Scientist: The target is a TIGR03943 family putative permease subunit from Brevibacillus massiliensis, possibly just one domain of it.

Target: MSPASSADRNPPVNAHSGDPDPSPQAVVSASGKPKDDAELEQKFLDAGFGDFYHKTAIAMYKQPVIDLNDKIFLDGLTILDLFYQEFNGHQLEMTGFVYRQPSLSEDEFVAARFSVSCCAADAVVSGILIQSPQAKKYPTDSWVHVKGTLRITTYEGNDLLVLQADEITPV

Starting binder, 68 residues: QPYFNFLFMNKFEGYPERMRKLLRKVFKAMFGLPEDYPDKEVEEMIKEYMKDSENARELRAGLMLALQ

The predicted pose of the binder on its target:
Amino acid sequence: MSPASSADRNPPVNAHSGDPDPSPQAVVSASGKPKDDAELEQKFLDAGFGDFYHKTAIAMYKQPVIDLNDKIFLDGLTILDLFYQEFNGHQLEMTGFVYRQPSLSEDEFVAARFSVSCCAADAVVSGILIQSPQAKKYPTDSWVHVKGTLRITTYEGNDLLVLQADEITPV
Amino acid sequence: QPYFNFLFMNKFEGYPERMRKLLRKVFKAMFGLPEDYPDKEVEEMIKEYMKDSENARELRAGLMLALQ
């Protein structure tokens, strides 16, 4: 499973989007908010359960740094899972505790919170996988604030967003 | 500590029984199956459905709504 990213270098979009015309304007979101906003909203609405999540997803997408805070934690994680392609490259920050398990490398931990407690045997830990050369400095179960860039990666055969952390600060 | 890590649960068999019960209810609702539809048959349908990663994401989203 190589990172066969063919080409992060794309040709100009207007020349190849099958656009018959001429829209010389960039088809990226910077050119005219309403159309790009409507297209973004439609993409979030079209996914399964998008009618429940789309408003929060749009708000997260527009944040220069996504604040994954207590109020939206589970919804935010669900949105990042559903719309992982759209959030690739976005910046995010959150606070959580360092969770490790044997399958993770020394450059990884989950910045986590307990989300649902069904019973003692079913305690639920959820969070974002953090990648950093500094990851091993931070003790398991200690609390940290993390900030970085979301990148799609394949973990155990599945694509998910990982936070490539630029900053990790003990809390 | 042995934690259940929801983030990495990509197969129906990895979920705790309480969450598998919720997933069966979510799946029945999504596909219009009656609530008394046989659990074993629903579980096999879920296992097959979840082989597609986008389907698995959809079911996880439904599970999260059911928990709220």
């Amino acid at each position: 499973m190589s990172p066969a990213s063919s080409a992060d270098r794309n040709p100009p979009v207007n020349a190849h989007s099958g656009d018959p015309d001429p829209s010389p304007q960039a088809v990226v979101s910077a050119s005219g908010k309403p159309k790009d906003d409507a297209e973004l909203e439609q993409k979030f609405l079209d996914a399964g359960f998008g009618d429940f999540y789309h408003k929060t997803a749009i708000a997260m997408y527009k944040q220069p740094v996504i604040d994954l805070n207590d109020k939206i934690f589970l919804d935010g994680l669900t949105i990042l899972d559903l719309f992982y392609q759209e959030f690739n490259g976005h910046q995010l920050e959150m606070t959580g505790f360092v969770y490790r398990q044997p399958s993770l490398s020394e450059d990884e931990f989950v910045a986590a919170r307990f989300s649902v407690s069904c019973c003692a045997a079913d305690a639920v830990v959820s969070g974002i996988l953090i990648q950093s050369p500094q990851a091993k400095k931070y003790p398991t179960d200690s609390w940290v604030h993390v900030k970085g860039t979301l990148r799609i990666t394949t973990y155990e055969g599945n694509d998910l967003l990982v936070l490539q952390a630029d900053e990790i600060t003990p809390v | 500590q042995p934690y259940f890590n929801f983030l990495f649960m990509n197969k129906f068999e990895g979920y705790p029984e309480r969450m598998r019960k919720l997933l069966r209810k979510v799946f029945k609702a999504m596909f219009g199956l009656p609530e008394d539809y046989p659990d074993k048959e629903v579980e096999e349908m879920i296992k097959e459905y979840m082989k597609d990663s986008e389907n698995a994401r959809e079911l996880r989203a439904g599970l999260m709504l059911a928990l709220q």

How does the binder sit?

Colleague: Its N-terminal loop lies against the target's strands, with F4 pairing backbone to backbone with target V125. Its third helix meets the target's helices around F52 and D81. All structures and binding outcomes here are computational estimates, and none has been measured.

Scientist: True or false: the binder variant with Y3P and R60A binds less tightly than the start.

Colleague: True, far less tightly by prediction. Y3 lay against target Y99, F114 and V125, and R60 formed a salt bridge with target D81. The substitutions remove both ring and charge, and no reliable pose emerges. Either could be responsible.

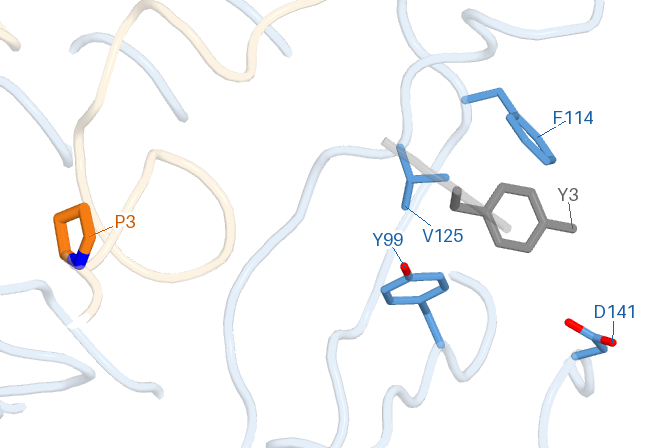
Y3P overlaid on the earlier pose near target Y99, F114 and V125, with the old side chain gray, the new orange and target residues blue. The close-ups each come from a single predicted structure, whose polar contacts are dashed; a bond that most other predictions lack is treated as absent in the text.

Scientist: Does E54K, in the third helix, favour binding or disfavour it?

Colleague: The prediction favours it, making this the current lead. E54 hydrogen-bonded to target Y84, whereas lysine only brushes target H16. The binder shifts, its F8 reaching target L160 and its N10 hydrogen-bonding to target N158. Positive charge may suit the acidic surroundings, though lysine's own contacts explain little.

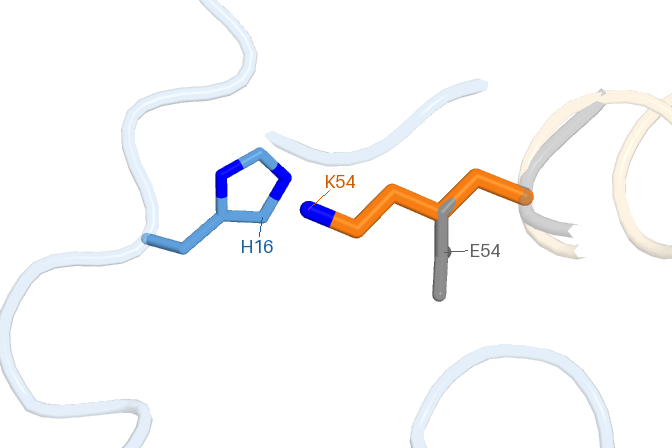
E54K near target H16, with the old binder overlaid on the new pose.

Scientist: Would it bind better or worse after N10Y, R57L and L65E?

Colleague: Far worse, the prediction says, with no dependable pose. Leucine cannot reproduce R57's salt bridge to target D81 or its hydrogen bonds to the D81 and D159 backbones. Glutamate puts charge where L65 met target F49, F52 and Y53, and tyrosine replaces the asparagine bonded to N158. Any could hurt.

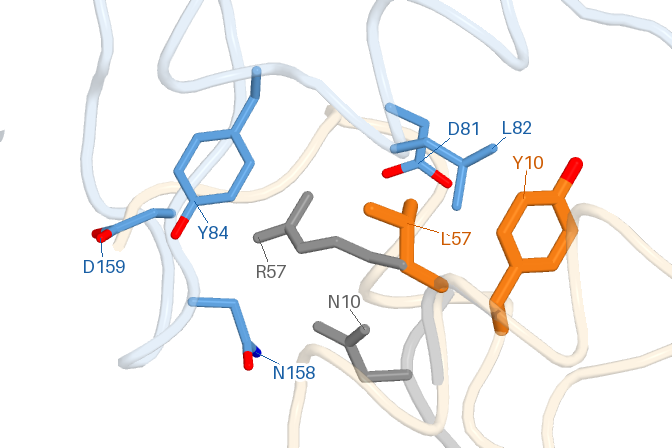
R57L and N10Y overlaid on the earlier pose near target D81, Y84, N158 and D159.

Scientist: After F6Y, R18H and R57I, does binding go down?

Colleague: Yes, predicted binding drops sharply. Isoleucine touches target D81, L82 and Y84 but lacks arginine's polar bonds. In the first helix, histidine loses R18's salt bridge to target D122, while tyrosine in the loop gives up F6's contact with target V124.

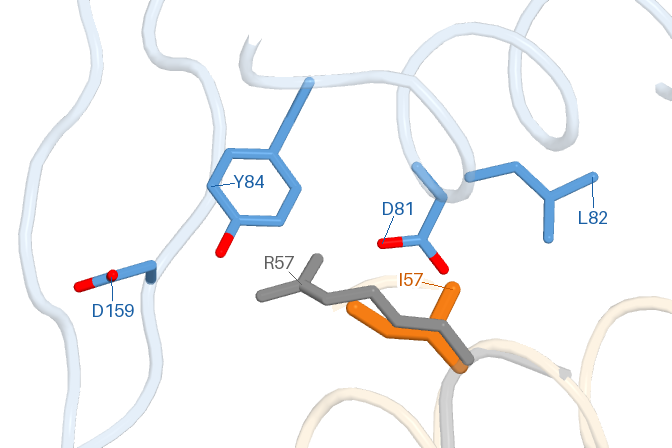
R57I beside target D81, L82, Y84 and D159.

Scientist: Is binding enhanced by R57S alone?

Colleague: No, it is predicted to diminish. Serine still hydrogen-bonds to target D81, and binder S53 picks up the D159 backbone as the pose shifts. But the salt bridge and Y84 contact disappear, suggesting that arginine's charge and reach matter.

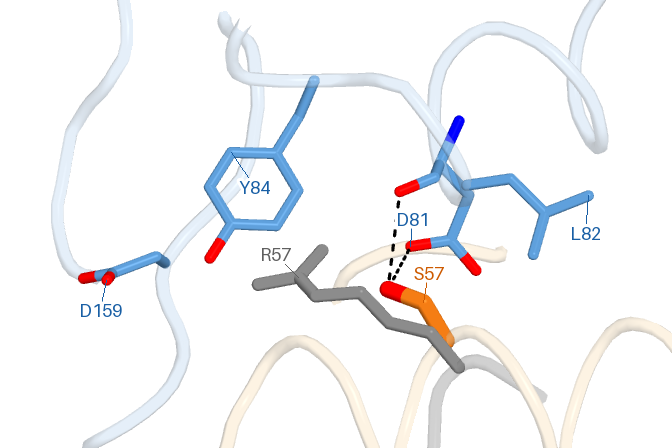
R57S beside target D81, L82, Y84 and D159.

Scientist: What would you expect from F6Q with M64N?

Colleague: Stronger predicted binding, and both join E54K in the current lead. In the third helix, asparagine keeps methionine's contact with target L74 and adds a hydrogen bond to T78. Glutamine only skims target V124, but binder L7 and F8 settle against target I128, L104 and V110. Neither substitution can take sole credit.

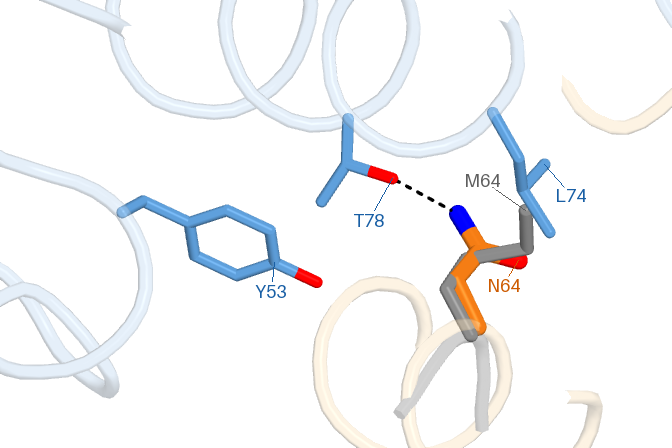
M64N beside target Y53, L74 and T78.

Scientist: True or false: the R18Q variant binds less tightly than the current lead.

Colleague: False; predicted binding is roughly equal, and the lead keeps R18. Glutamine loses the salt bridge to target D122 and finds no lasting partner, so that bridge seems dispensable.

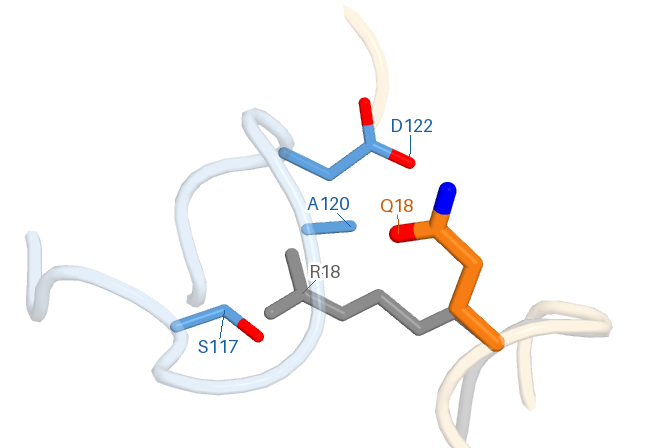
R18Q near target S117, A120 and D122.

Scientist: Does M45I, in the second helix, favour binding or disfavour it?

Colleague: The prediction strongly disfavours it. Neither residue consistently touches the target, yet the pose moves and binder Y3, L7 and M30 lose target F114, I128 and F49, respectively. Perhaps the branched side chain disturbs the binder's own fold.

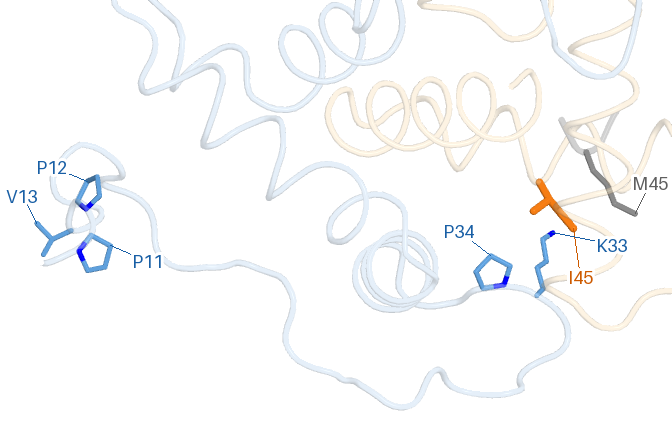
M45I with target P11, P12, V13, K33 and P34.

Scientist: Better or worse after F4R, R18P and L65Q?

Colleague: Much worse, as modelled. Arginine loses F4's backbone pairing with target V125. Glutamine retains only F52 of the target aromatics that L65 touched. Proline trades the D122 salt bridge for contact with target A120 and may strain the first helix.

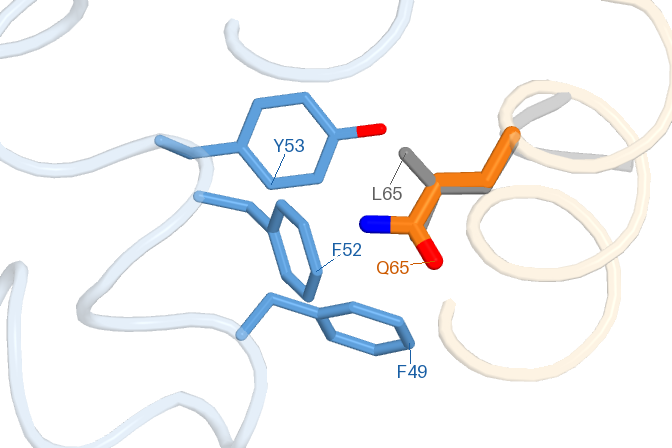
L65Q beside target F49, F52 and Y53.

Scientist: With F8Y, L33V and A61V, does binding fall?

Colleague: Yes, steeply in the prediction. F8 nestled among target L104, V110 and L129, while tyrosine merely grazes Q101, perhaps because its hydroxyl suits that greasy patch poorly. Valine at 61 adds target T78 to alanine's F49 and L82 but loses a backbone hydrogen bond to Y53. Loop position 33 makes no stable contact either way.

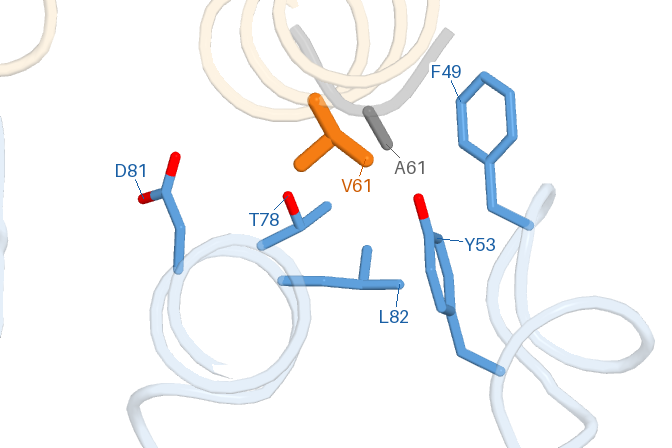
A61V among target F49, Y53, T78, D81 and L82.

Scientist: Do Y49F and R60L enhance binding?

Colleague: No, it is predicted to be greatly diminished, with no trustworthy pose. Binder Y49, in the second helix, only brushed the target's N-terminus, whereas R60 paired with target D81. Losing that charge is the likelier cause, though it isn't isolated.

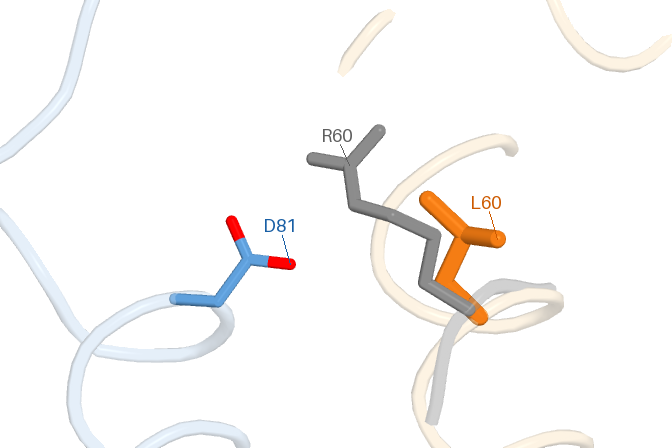
R60L overlaid on the earlier pose beside target D81.

Scientist: What should I expect from L7N, Y49H and R57V?

Colleague: Expect much weaker binding. Asparagine gives up L7's hydrophobic contact with target I128, and histidine loses Y49's faint contacts. Valine touches target D81 and L82 but cannot supply R57's salt bridge or hydrogen bonds.

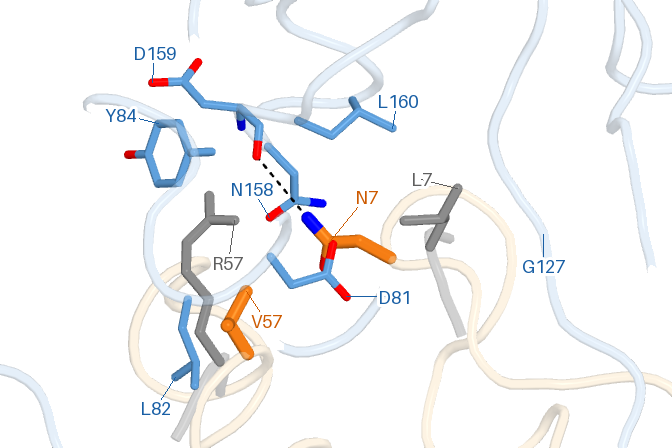
R57V and L7N near target D81, L82, Y84, D159 and L160.

Scientist: True or false: N5W, M30W and F31E together loosen binding.

Colleague: True, and the predicted loss is large. Tryptophan at 5 touches target V124 but loses asparagine's backbone pairing with V125, which binder Y3 takes up, suggesting the loop slips out of register. In the first helix, W30 keeps methionine's contact with target F49, while E31 loses phenylalanine's with target S6.

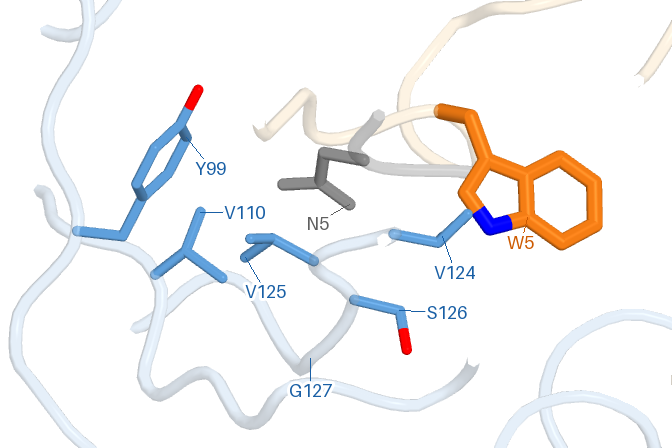
N5W near target Y99, V110, V124 and V125.

Scientist: Do N5L, N10T and Q68R favour binding or disfavour it?

Colleague: They favour it computationally, and all enter the current lead. Leucine rests against target Y99 and V125, while binder Q6 takes over the backbone pairing. At the C-terminus, arginine turns a hydrogen bond with target D75 into a salt bridge. Threonine has less contact with target N158. The first two changes in contact plausibly help, but neither is isolated.

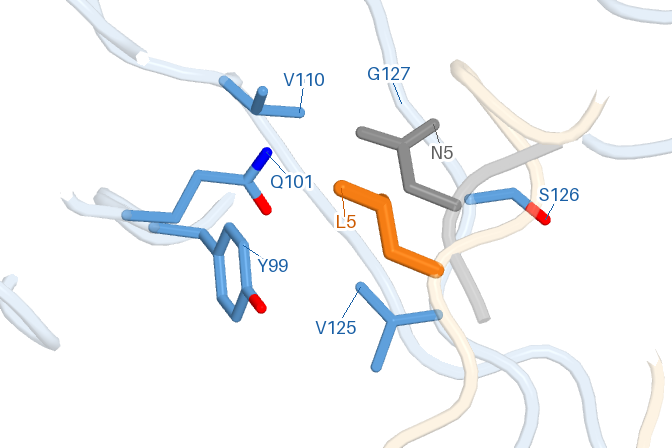
N5L near target Y99, V110 and V125.

Scientist: Would it bind better or worse after R57H, L65M and R68Q?

Colleague: Far worse, by prediction. Histidine preserves hydrogen bonds to target D81 and D159, and methionine keeps target F49 and F52 while adding Y53. However, the salt bridges from R57 to D81 and R68 to D75 vanish, so hydrogen bonds seem a poor replacement for charge.

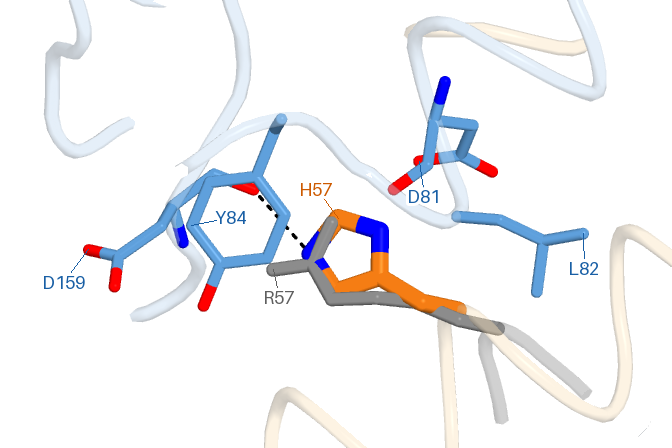
R57H beside target D81, L82, Y84 and D159.

Scientist: After L5V, does binding go down?

Colleague: No, it stays level in the prediction, and the lead keeps leucine. Valine touches the same target residues, Y99 and V125, so a smaller aliphatic group apparently suffices.

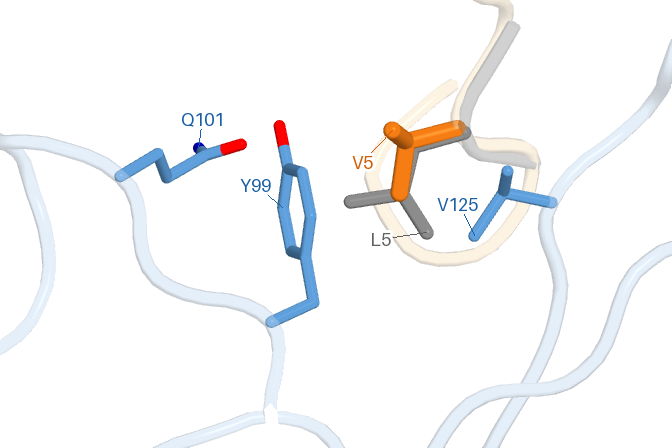
L5V beside target Y99, Q101 and V125.

Scientist: Is binding enhanced by R18Q with V26K?

Colleague: No, the prediction has it diminished. Position 18 only skims the target loop around C119 before and after. Lysine brings charge near target F49, where valine made no regular contact, and binder F8 loses target Q101, L104 and Y155. V26K is the likelier cause, since R18Q alone made little difference in an earlier lead.

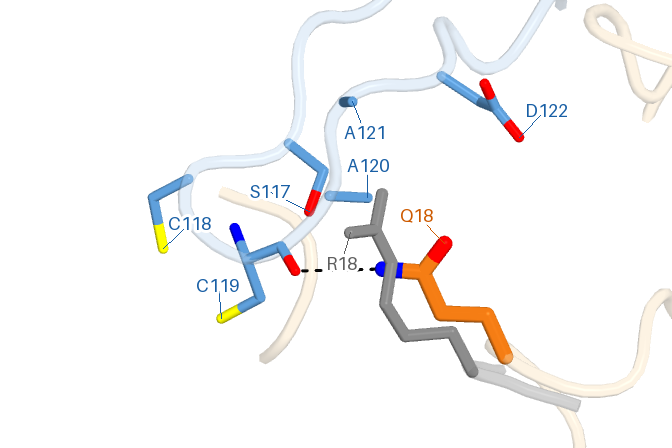
R18Q near the target stretch from S117 to D122.

Scientist: What would you expect from Q6R and G32A?

Colleague: Expect weaker binding. Arginine keeps Q6's backbone pairing with target V125, adding contact with V124 and a hydrogen bond to S126. Loop position 32 has no stable target contact either way. The contacts don't explain the decline, though glycine's flexibility may matter.

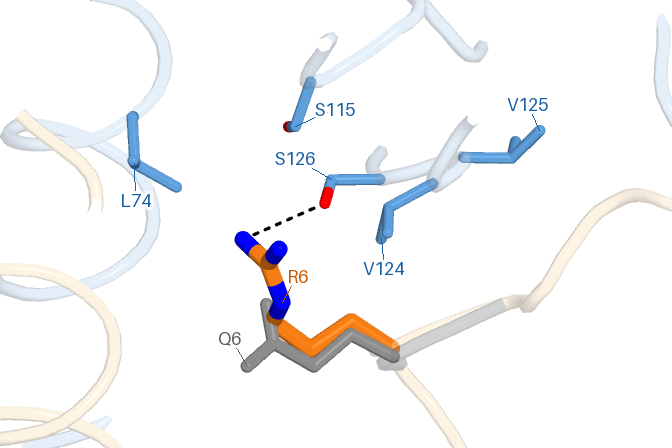
Q6R near target V124, V125 and S126.

Scientist: Which design comes out best overall?

Colleague: The one carrying N5L, F6Q, N10T, E54K, M64N and Q68R. It is predicted to bind far better than the start, with a confidently modelled interface.

Final binder: QPYFLQLFMTKFEGYPERMRKLLRKVFKAMFGLPEDYPDKEVEEMIKEYMKDSKNARELRAGLNLALR

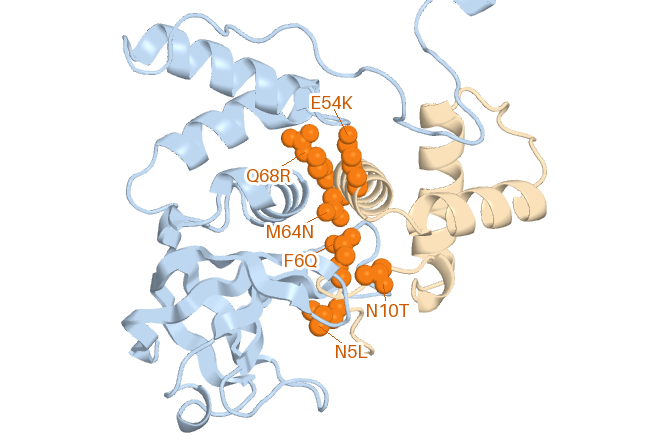
The final complex, with the target pale blue, the binder pale orange and side chains that differ from the start as orange spheres.

Scientist: So what does this target want from a binder?

Colleague: The predictions favour a loop that pairs its backbone with target V125 through binder positions 4 and 6. Around that pairing, they favour hydrophobic side chains: aromatics at 3, 4 and 8, leucine at 7, and leucine or valine at 5.

On the third helix, they favour arginines at 57 and 60 for target D81, another at 68 for D75, and lysine over glutamate at 54. N64 supplies a hydrogen bond to target T78, while small A61 and hydrophobic L65 cover the patch around F49. Only the preferences at 54 and 57, and the tolerance for valine at 5, rest on single substitutions at these positions.

The predictions argue against neutralising those arginines or putting polar groups at 7, 8 or 65. They also warn against assuming that a residue without target contacts, such as M45, is free to change.